Student: What surface of the target does this nanobody cover?

Tutor: It covers a patch of strands, with neighbouring loops and helix edges, on a VRR-NUC domain-containing protein from a marine sediment metagenome. All the structures and binding outcomes here are computed predictions, with no assay behind them.

Student: Here is the target: MVKGGNGSRKRKGDRFELAVVKDQERIGRWAAKLRQGGGEVVDIIAVERCGDGMCTLHSHVSHVFLIQAKVGGYMNPVERERLVMEAQAIAATPLMAWKDKGIQYKDIS

And the starting nanobody: QLQLVESGGGLVQAGGSMRLSCAASRNSDIYLYGWHRQAPGKQRELVAKIWYLRAALADSVKGRFTISRDNTKNTVYLQMNSLKVEDTAVYYCAARTVTTTRTYWGQGTQVTVSS

A model of the two together, with the target as the first chain:
Amino acid sequence: MVKGGNGSRKRKGDRFELAVVKDQERIGRWAAKLRQGGGEVVDIIAVERCGDGMCTLHSHVSHVFLIQAKVGGYMNPVERERLVMEAQAIAATPLMAWKDKGIQYKDIS
Amino acid sequence: QLQLVESGGGLVQAGGSMRLSCAASRNSDIYLYGWHRQAPGKQRELVAKIWYLRAALADSVKGRFTISRDNTKNTVYLQMNSLKVEDTAVYYCAARTVTTTRTYWGQGTQVTVSS
């Protein structure tokens, strides 16, 4: 069990979302925090720029990640299913991000 | 380190079939597998890619090749049917992980299609 926040809206969660954006940028992706309208499961969108042939430059197909940031590392089954469905609808990869001696990621599909 | 090992290549007659396998060396955060090929004197080209429930194939192999994965074995497959002499190439397995933008490559396996 990852120690962390409680799943409610707290300053720790907001700071963690920003850290995830910056970590995705450090990795080399475009990333942005999405404006929340309530009930949404996608916190961050990240876009992989293709540089080495796994995405063809001629197809204009970039790989997209839809990320939910859970500082404590827990995503309830309803949230998980919704994130997976949102990602499937646009051929993106659904990720959970959490903090455990740094930022960790898991493909939850 | 993620290591990828291809197997299943060899010599086959035109019209025949062959299945390539690619085993990943450990459980990791791979989100995308691909098969590329490089024919003599040609640039390496993407043949097929797969990410969770989706797959995409190059137009030149659509209807003849399929890509699949078995996550319990950390293995991705390329089923090649109705092979043509033009499919002769070294085939490379590739993977990308969530934590990097690096592509990991296997050593390649030769596929030779004789007429």
């Amino acid at each position: 069990m990852v120690k962390g926040g409680n799943g409610s809206r707290k300053r720790k969660g907001d700071r963690f979302e920003l850290a995830v954006v910056k970590d995705q940028e450090r990795i080399g992706r475009w990333a942005a925090k999405l404006r929340q309208g309530g009930g949404e499961v996608v916190d961050i969108i990240a876009v992989e720029r293709c540089g080495d042939g796994m995405c063809t430059l001629h197809s204009h197909v970039s790989h997209v990640f839809l990320i939910q940031a859970k500082v404590g590392g827990y995503m309830n089954p309803v949230e998980r299913e919704r994130l997976v469905m949102e990602a499937q609808a646009i051929a993106a990869t659904p990720l959970m991000a959490w903090k455990d001696k740094g930022i960790q990621y898991k493909d939850i599909s | 380190q993620l290591q990828l090992v291809e197997s299943g290549g060899g010599l086959v007659q035109a019209g025949g079939s062959m299945r390539l396998s690619c085993a990943a060396s450990r459980n990791s955060d791979i989100y995308l597998y691909g098969w590329h090929r490089q024919a003599p004197g040609k640039q390496r080209e993407l043949v097929a890619k797969i990410w969770y429930l989706r797959a995409a194939l190059a137009d030149s192999v659509k209807g003849r090749f399929t890509i699949s994965r078995d996550n319990t074995k950390n293995t991705v497959y390329l089923q090649m049917n109705s092979l043509k002499v033009e499919d002769t190439a070294v085939y490379y397995c590739a993977a990308r992980t969530v934590t990097t933008t690096r592509t990991y490559w296997g050593q390649g396996t030769q596929v030779t299609v004789s007429s």

Numbering each chain sequentially, without an antibody scheme, where do they meet?

Tutor: The binder's Leu32, His36, Ala94 and Arg96 gather around target Met54, on a loop. Binder Tyr31 and Trp51 lie against target His63, on a strand, and the backbone of CDR3, the third binding loop, hydrogen-bonds to target Arg29. This design is the running best until a mutant overtakes it.

Student: What does Leu57→Tyr do in the binder's CDR2?

Tutor: It comes out about level in the prediction and is not kept. The leucine has no steady target contact, and the tyrosine only grazes the target's own Leu57. Binder Tyr52 gains a hydrogen bond to target Gln88, without evident benefit.

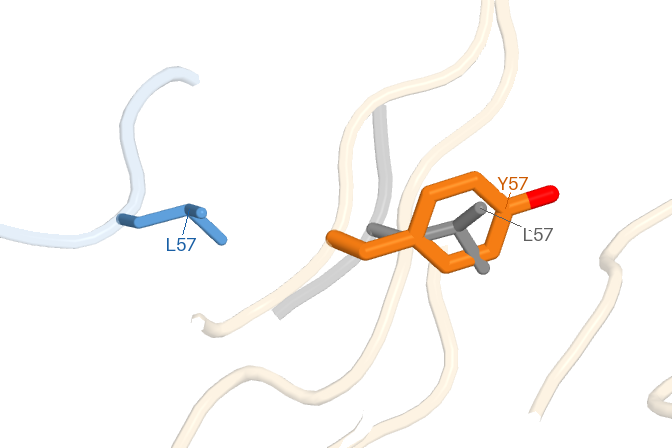
Binder Leu57→Tyr beside target Leu57, with the old side chain gray, the new one orange and the target blue. Throughout, dashed lines are the polar contacts of just the one model drawn; the discussion ignores those that don't recur across predictions.

Student: And Thr103→Arg, in CDR3?

Tutor: That is predicted to impair binding. The threonine hydrogen-bonds to target Asp52. Arginine might seem a natural partner for an acid, but the mutant cannot be placed reliably. Perhaps a short polar side chain fits here better.

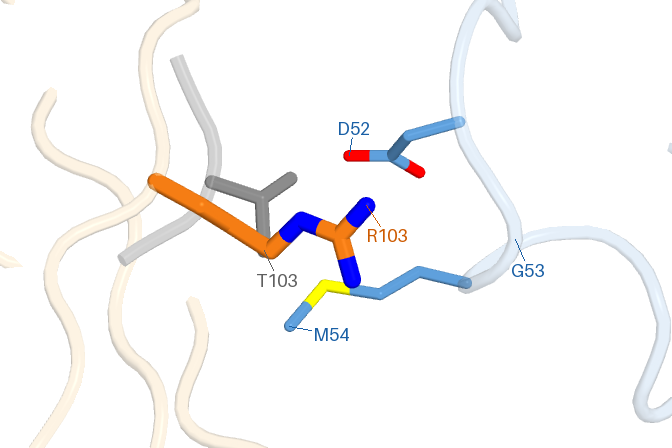
Thr103→Arg near target Asp52, Gly53 and Met54.

Student: What about Tyr52→Val/Arg96→Ser?

Tutor: Predicted binding is about unchanged, so the running best stays. In CDR2, valine keeps the tyrosine's contact with target Ser109 but leaves target Gln88, which binder Leu53 now touches. Serine gives up the arginine's salt bridges to target Glu48 and Asp52 and its packing against Met54, and binder Val98 loses target Tyr105. Either those contacts are dispensable or one change offsets the other.

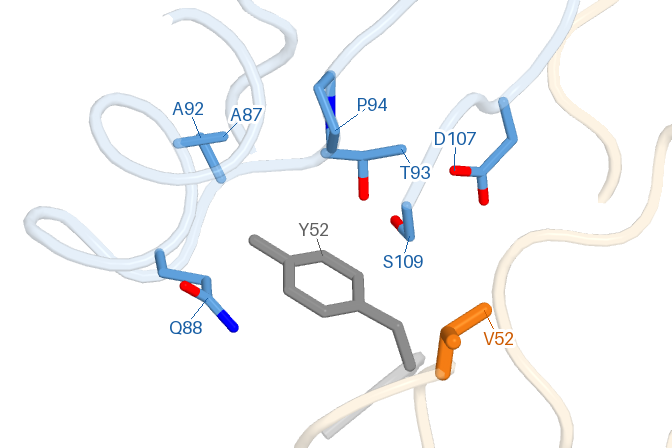
Tyr52→Val with target Gln88, Pro94 and Ser109.

Student: How does Tyr31→Lys/Gly34→Ile fare, in CDR1?

Tutor: It comes out far behind in the prediction. Tyr31 hydrogen-bonds to target Glu48 and rests against His63 and Phe65, while Gly34 just brushes target Met54. The mutant has no dependable bound structure. Losing the ring or crowding the space beside the glycine could each be responsible.

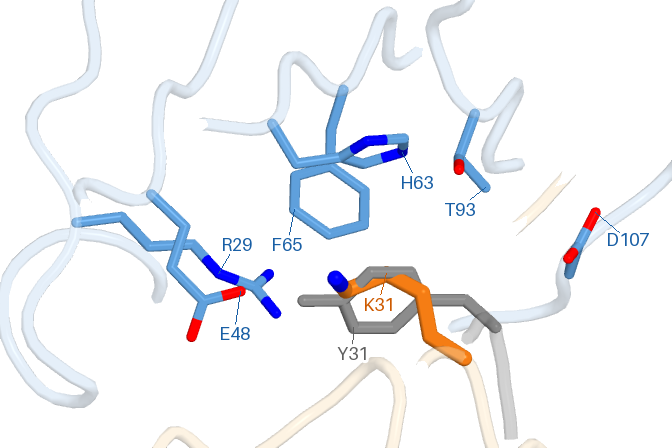
Tyr31→Lys with target Glu48, His63 and Phe65.

Student: And Arg96→Ile/Thr99→Met?

Tutor: This is expected to be a far weaker binder, and its position on the target is uncertain. Isoleucine cannot make the arginine's salt bridges, whereas Thr99 only skims target Ile27 and Tyr105. Since the mutant with Ser96 holds level, lost charge alone seems an incomplete explanation. Isoleucine's branched shape or the methionine may matter.

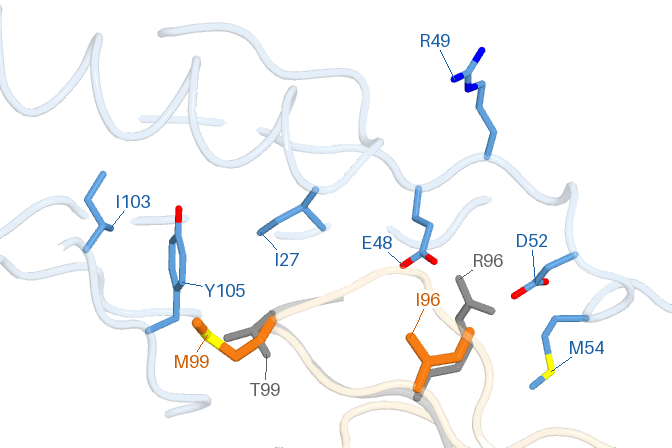
Arg96→Ile/Thr99→Met with target Glu48, Asp52, Met54 and Tyr105.

Student: What happens with Val98→Lys/Thr99→Val?

Tutor: The pair is predicted to impair binding severely. Val98 sits against target Leu95 and Tyr105, with its backbone bonded to Arg29. No convincing complex emerges for the mutant. A charge on that hydrophobic patch is plausibly costly, though the change at 99 could contribute.

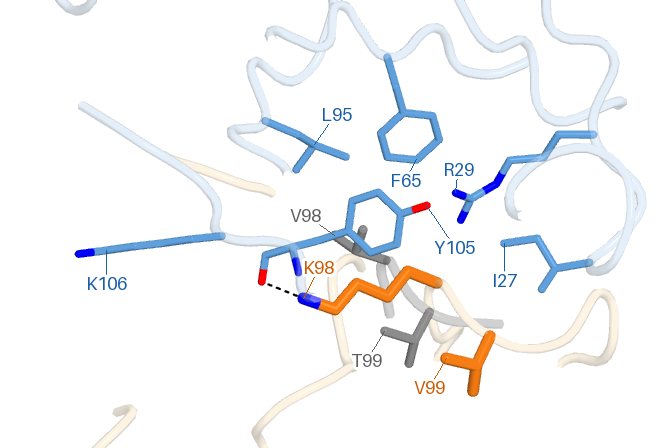
Val98→Lys/Thr99→Val with target Arg29, Leu95 and Tyr105.

Student: And Tyr31→Arg by itself?

Tutor: The prediction is roughly a tie, and the tyrosine stays. Arginine forms a salt bridge with target Glu48, hydrogen-bonds to His63 and still lies against Phe65, but it approaches the target's positive Arg29. Elsewhere, binder Leu46 and Ala56 gain contacts while Trp51 and Val98 lose some. The gains and costs may cancel.

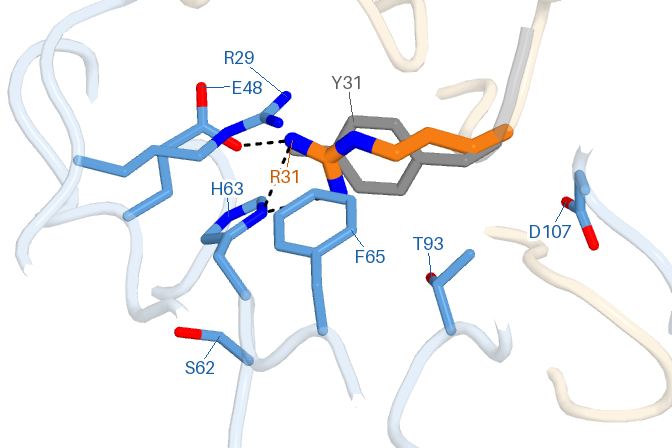
Tyr31→Arg with target Arg29, Glu48, His63 and Phe65.

Student: What about Ala56→Val/Thr99→Tyr?

Tutor: It comes out ahead in the prediction and becomes the running best. Where Thr99 hardly reaches the target, tyrosine lies along a strand, against target Gln104 and Tyr105, hydrogen-bonding to the former and to the latter's backbone. Position 56 makes no steady contact either way. The tyrosine is the likelier contributor, but the changes are not separated, and both carry forward.

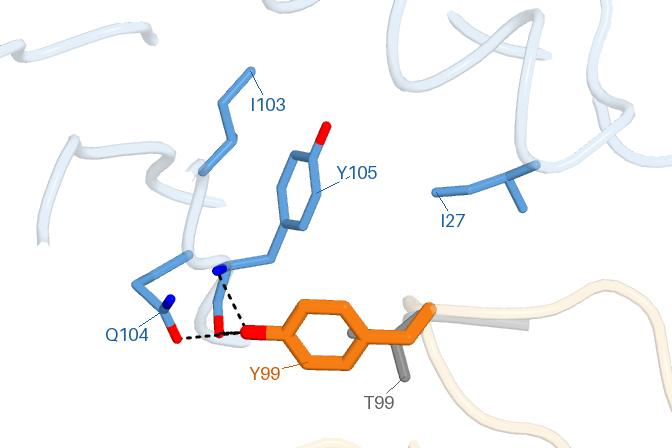
Thr99→Tyr with target Ile27, Gln104 and Tyr105.

Student: How does Lys49→Ile/Tyr52→Leu compare with that?

Tutor: It is expected to bind far more weakly. In the running best, Lys49 in CDR2 touches target Met54 and hydrogen-bonds to its backbone, while Tyr52 meets target Val84, Gln88 and Ser109. The mutant's placement is unreliable, but isoleucine's side chain cannot donate that hydrogen bond, which may be part of the cost.

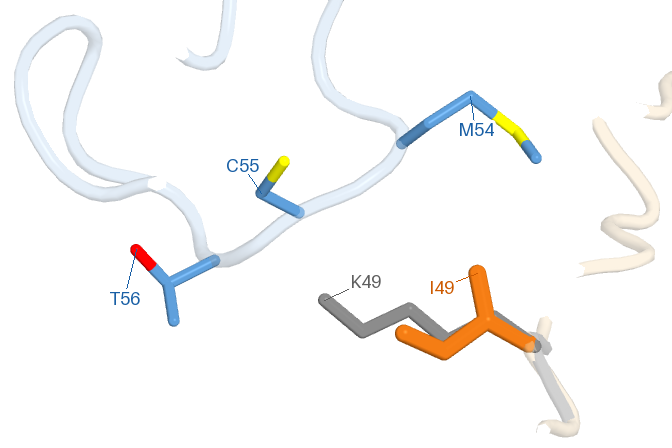
Lys49→Ile, laid onto the earlier design's pose, with target Met54, Cys55 and Thr56.

Student: And Ser28→Ala/Lys49→Phe?

Tutor: This falls far behind in the prediction, with no clear binding arrangement. Ser28, in CDR1, has no lasting target contact, so suspicion falls on losing Lys49. Its amine probably suits the target loop's backbone better than a hydrophobic group does, though neither mutant isolates it.

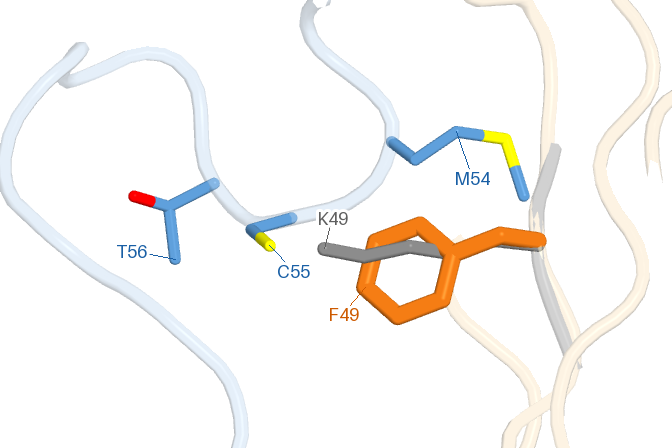
Lys49→Phe, laid onto the earlier design's pose, with target Met54, Cys55 and Thr56.

Student: What does Tyr99→Leu/Thr101→Pro do?

Tutor: It is predicted to impair binding. Leucine still touches target Tyr105 but loses the tyrosine's hydrogen bonds and its contact with Gln104. Thr101 meets target Ile27, Gly28 and Glu48, whereas proline retains only Ile27. Binder Thr97 and Thr100 also lose their backbone bonds to target Arg29, suggesting that the rigid proline reshapes CDR3.

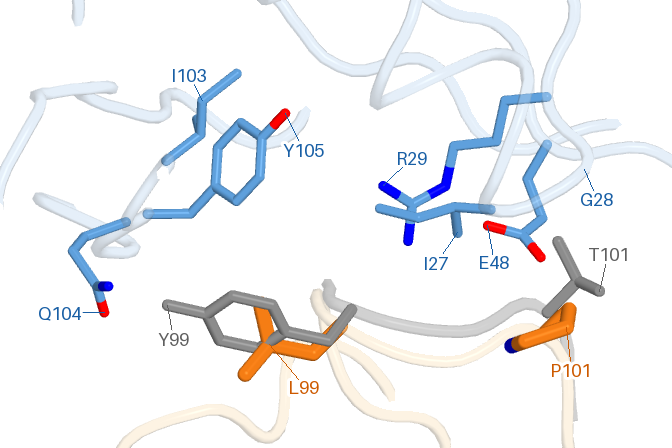
Tyr99→Leu/Thr101→Pro with target Ile27, Arg29, Gln104 and Tyr105.

Student: And Arg54→Phe/Arg96→Lys?

Tutor: The pair is predicted to improve binding, and both changes join the running best. In CDR2, phenylalanine trades a hydrogen bond to the backbone of target Gln88 for packing against that residue, and still touches Ala91. Lys96 keeps the salt bridge to target Glu48 and the Met54 contact, but not the bridge to Asp52. Binder Lys49 and Leu53 now reach target Thr56 and Gln88, respectively. Better packing may explain the gain, but neither change can claim it alone.

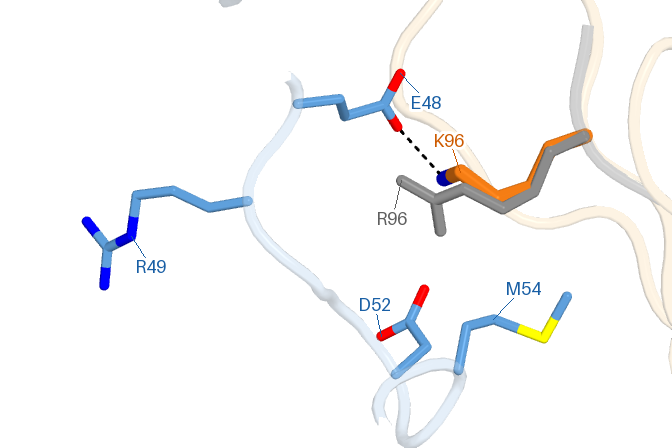
Arg96→Lys with target Glu48, Asp52 and Met54.

Student: What about Phe54→Ile/Lys96→Ile?

Tutor: A much weaker binder is expected. Ile54 keeps target Ala91 but loses Gln88, and Ile96 keeps target Met54 but loses the Glu48 salt bridge. The contacts just gained by binder Lys49 and Leu53 disappear, and new ones from Leu32 and Tyr52 apparently do not compensate. The isoleucines may lack the necessary reach.

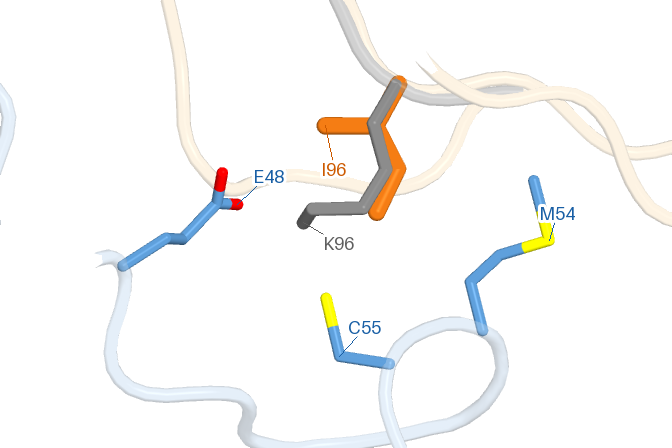
Lys96→Ile with target Glu48, Met54 and Cys55.

Student: How does Tyr52→Gly fare?

Tutor: The prediction puts it ahead, making it the running best. The tyrosine lies against target Val84, Gln88, Pro94 and Ser109, while glycine merely brushes Ser109, and binder Leu53 loses target Gln88. The contacts don't explain this gain. Glycine might relieve crowding or backbone strain in CDR2.

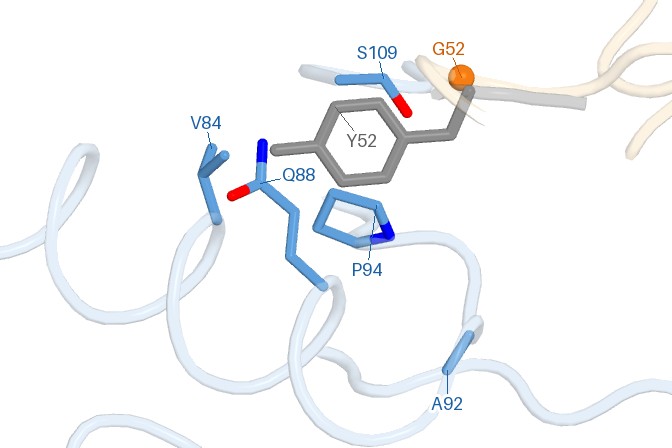
Tyr52→Gly with target Val84, Gln88, Pro94 and Ser109.

Student: And Tyr31→Lys/Phe54→His?

Tutor: That is predicted to impair binding greatly. Lysine keeps the tyrosine's contacts with target His63 and Phe65 and adds a salt bridge to Glu48, but sits near positive Arg29. Histidine retains the phenylalanine's contacts and hydrogen-bonds to the backbone of target Gln88. Repulsion alone is a poor explanation, since Arg31 is tolerated earlier. Perhaps arginine's flat end replaces a ring better than lysine can, or the histidine carries its own cost.

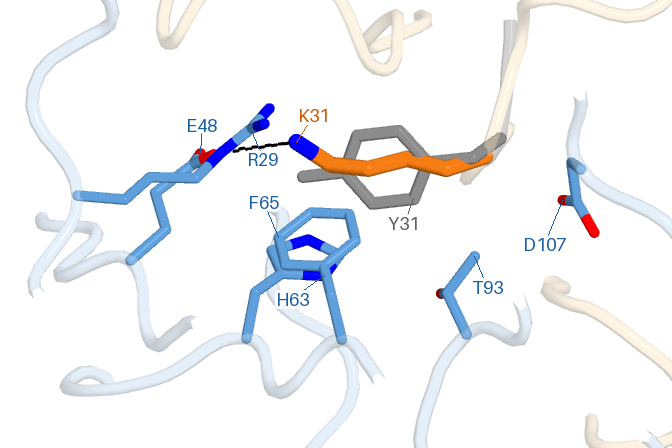
Tyr31→Lys with target Arg29, Glu48, His63 and Phe65.

Student: What does Gly52→Arg do?

Tutor: It comes out behind in the prediction. Arginine reaches much more of the target than glycine, hydrogen-bonding to Gln88 and Ser109 and lying against Pro94. The cost of confining a long, charged side chain and stripping away its water may exceed what those contacts return.

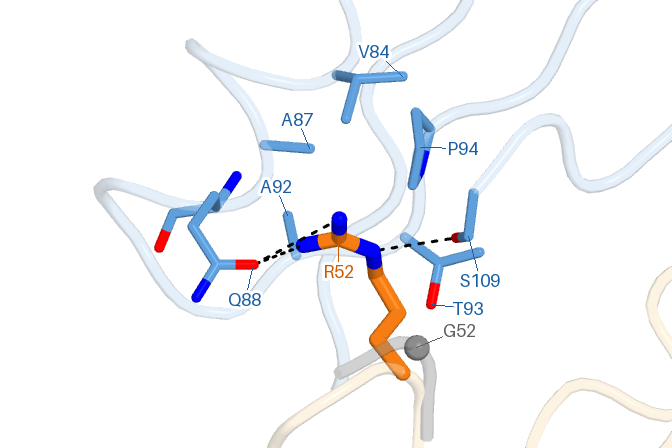
Gly52→Arg with target Gln88, Pro94 and Ser109.

Student: And Tyr31→Ala?

Tutor: This mutant is expected to be a far weaker binder. Alanine still touches target Phe65 but loses His63. Binder His36 gains a bond to the backbone of target Gly53, and Lys96 a salt bridge to target Asp52, without rescuing it. This single change suggests that covering the strand surface takes a large side chain.

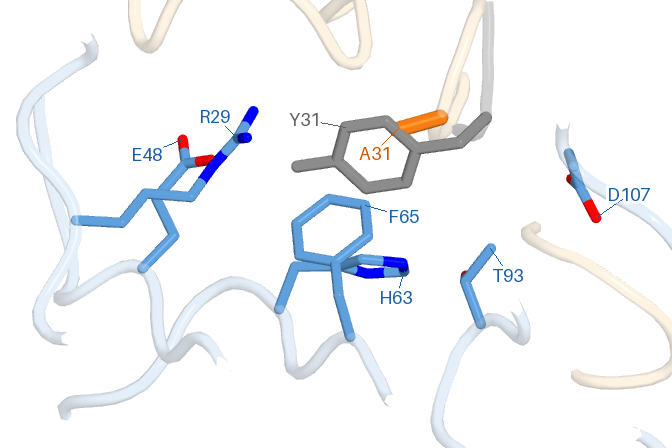
Tyr31→Ala with target Glu48, His63 and Phe65.

Student: What about Thr97→Gln/Thr101→Tyr?

Tutor: Weaker binding is predicted. Gln97 preserves the backbone bond to target Arg29. Tyr101 keeps target Gly28 and Glu48 and bonds to the backbone of target Arg49, but loses Ile27, while binder Thr100 loses its backbone bond to target Arg29. The bulkier pair may nudge CDR3 out of position.

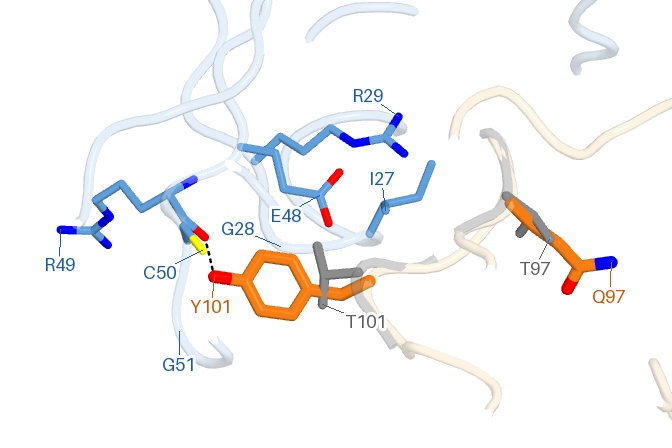
Thr97→Gln/Thr101→Tyr with target Ile27, Arg29, Glu48 and Arg49.

Student: Which design is best overall?

Tutor: The one carrying Tyr52→Gly/Arg54→Phe/Ala56→Val/Arg96→Lys/Thr99→Tyr. It comes out far ahead of the start in the prediction, with a confidently modelled interface.

Its sequence is: QLQLVESGGGLVQAGGSMRLSCAASRNSDIYLYGWHRQAPGKQRELVAKIWGLFAVLADSVKGRFTISRDNTKNTVYLQMNSLKVEDTAVYYCAAKTVYTTRTYWGQGTQVTVSS

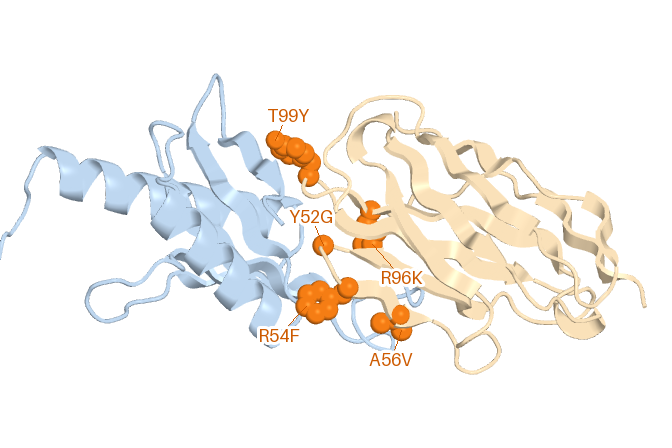
The whole final complex, with the target pale blue, the binder pale orange and side chains that differ from the start as orange spheres.

Student: So what does this target want from a binder?

Tutor: The predictions favor large, flat side chains over target His63 and Phe65, supplied by binder Tyr31 with Trp51 alongside. They favor enclosing target Met54, with binder Lys49 bonding to that loop's backbone and a long, positive residue at binder 96 reaching target Glu48, although serine passes there in one pairing.

In CDR3, they favor a backbone bonded to target Arg29, hydrophobic Val98 against target Leu95 and Tyr105, Tyr99 along target Gln104, and small threonines at 101 and 103. In CDR2, they favor glycine at 52, with Phe54 against target Gln88 and Ala91.

The clearest things to avoid, from single changes, are alanine at binder 31 and arginine at 52 or 103. With less certainty, the paired changes argue against lysine at 31 or 98, hydrophobic replacements at 49, isoleucine at 96, and proline or tyrosine at 101.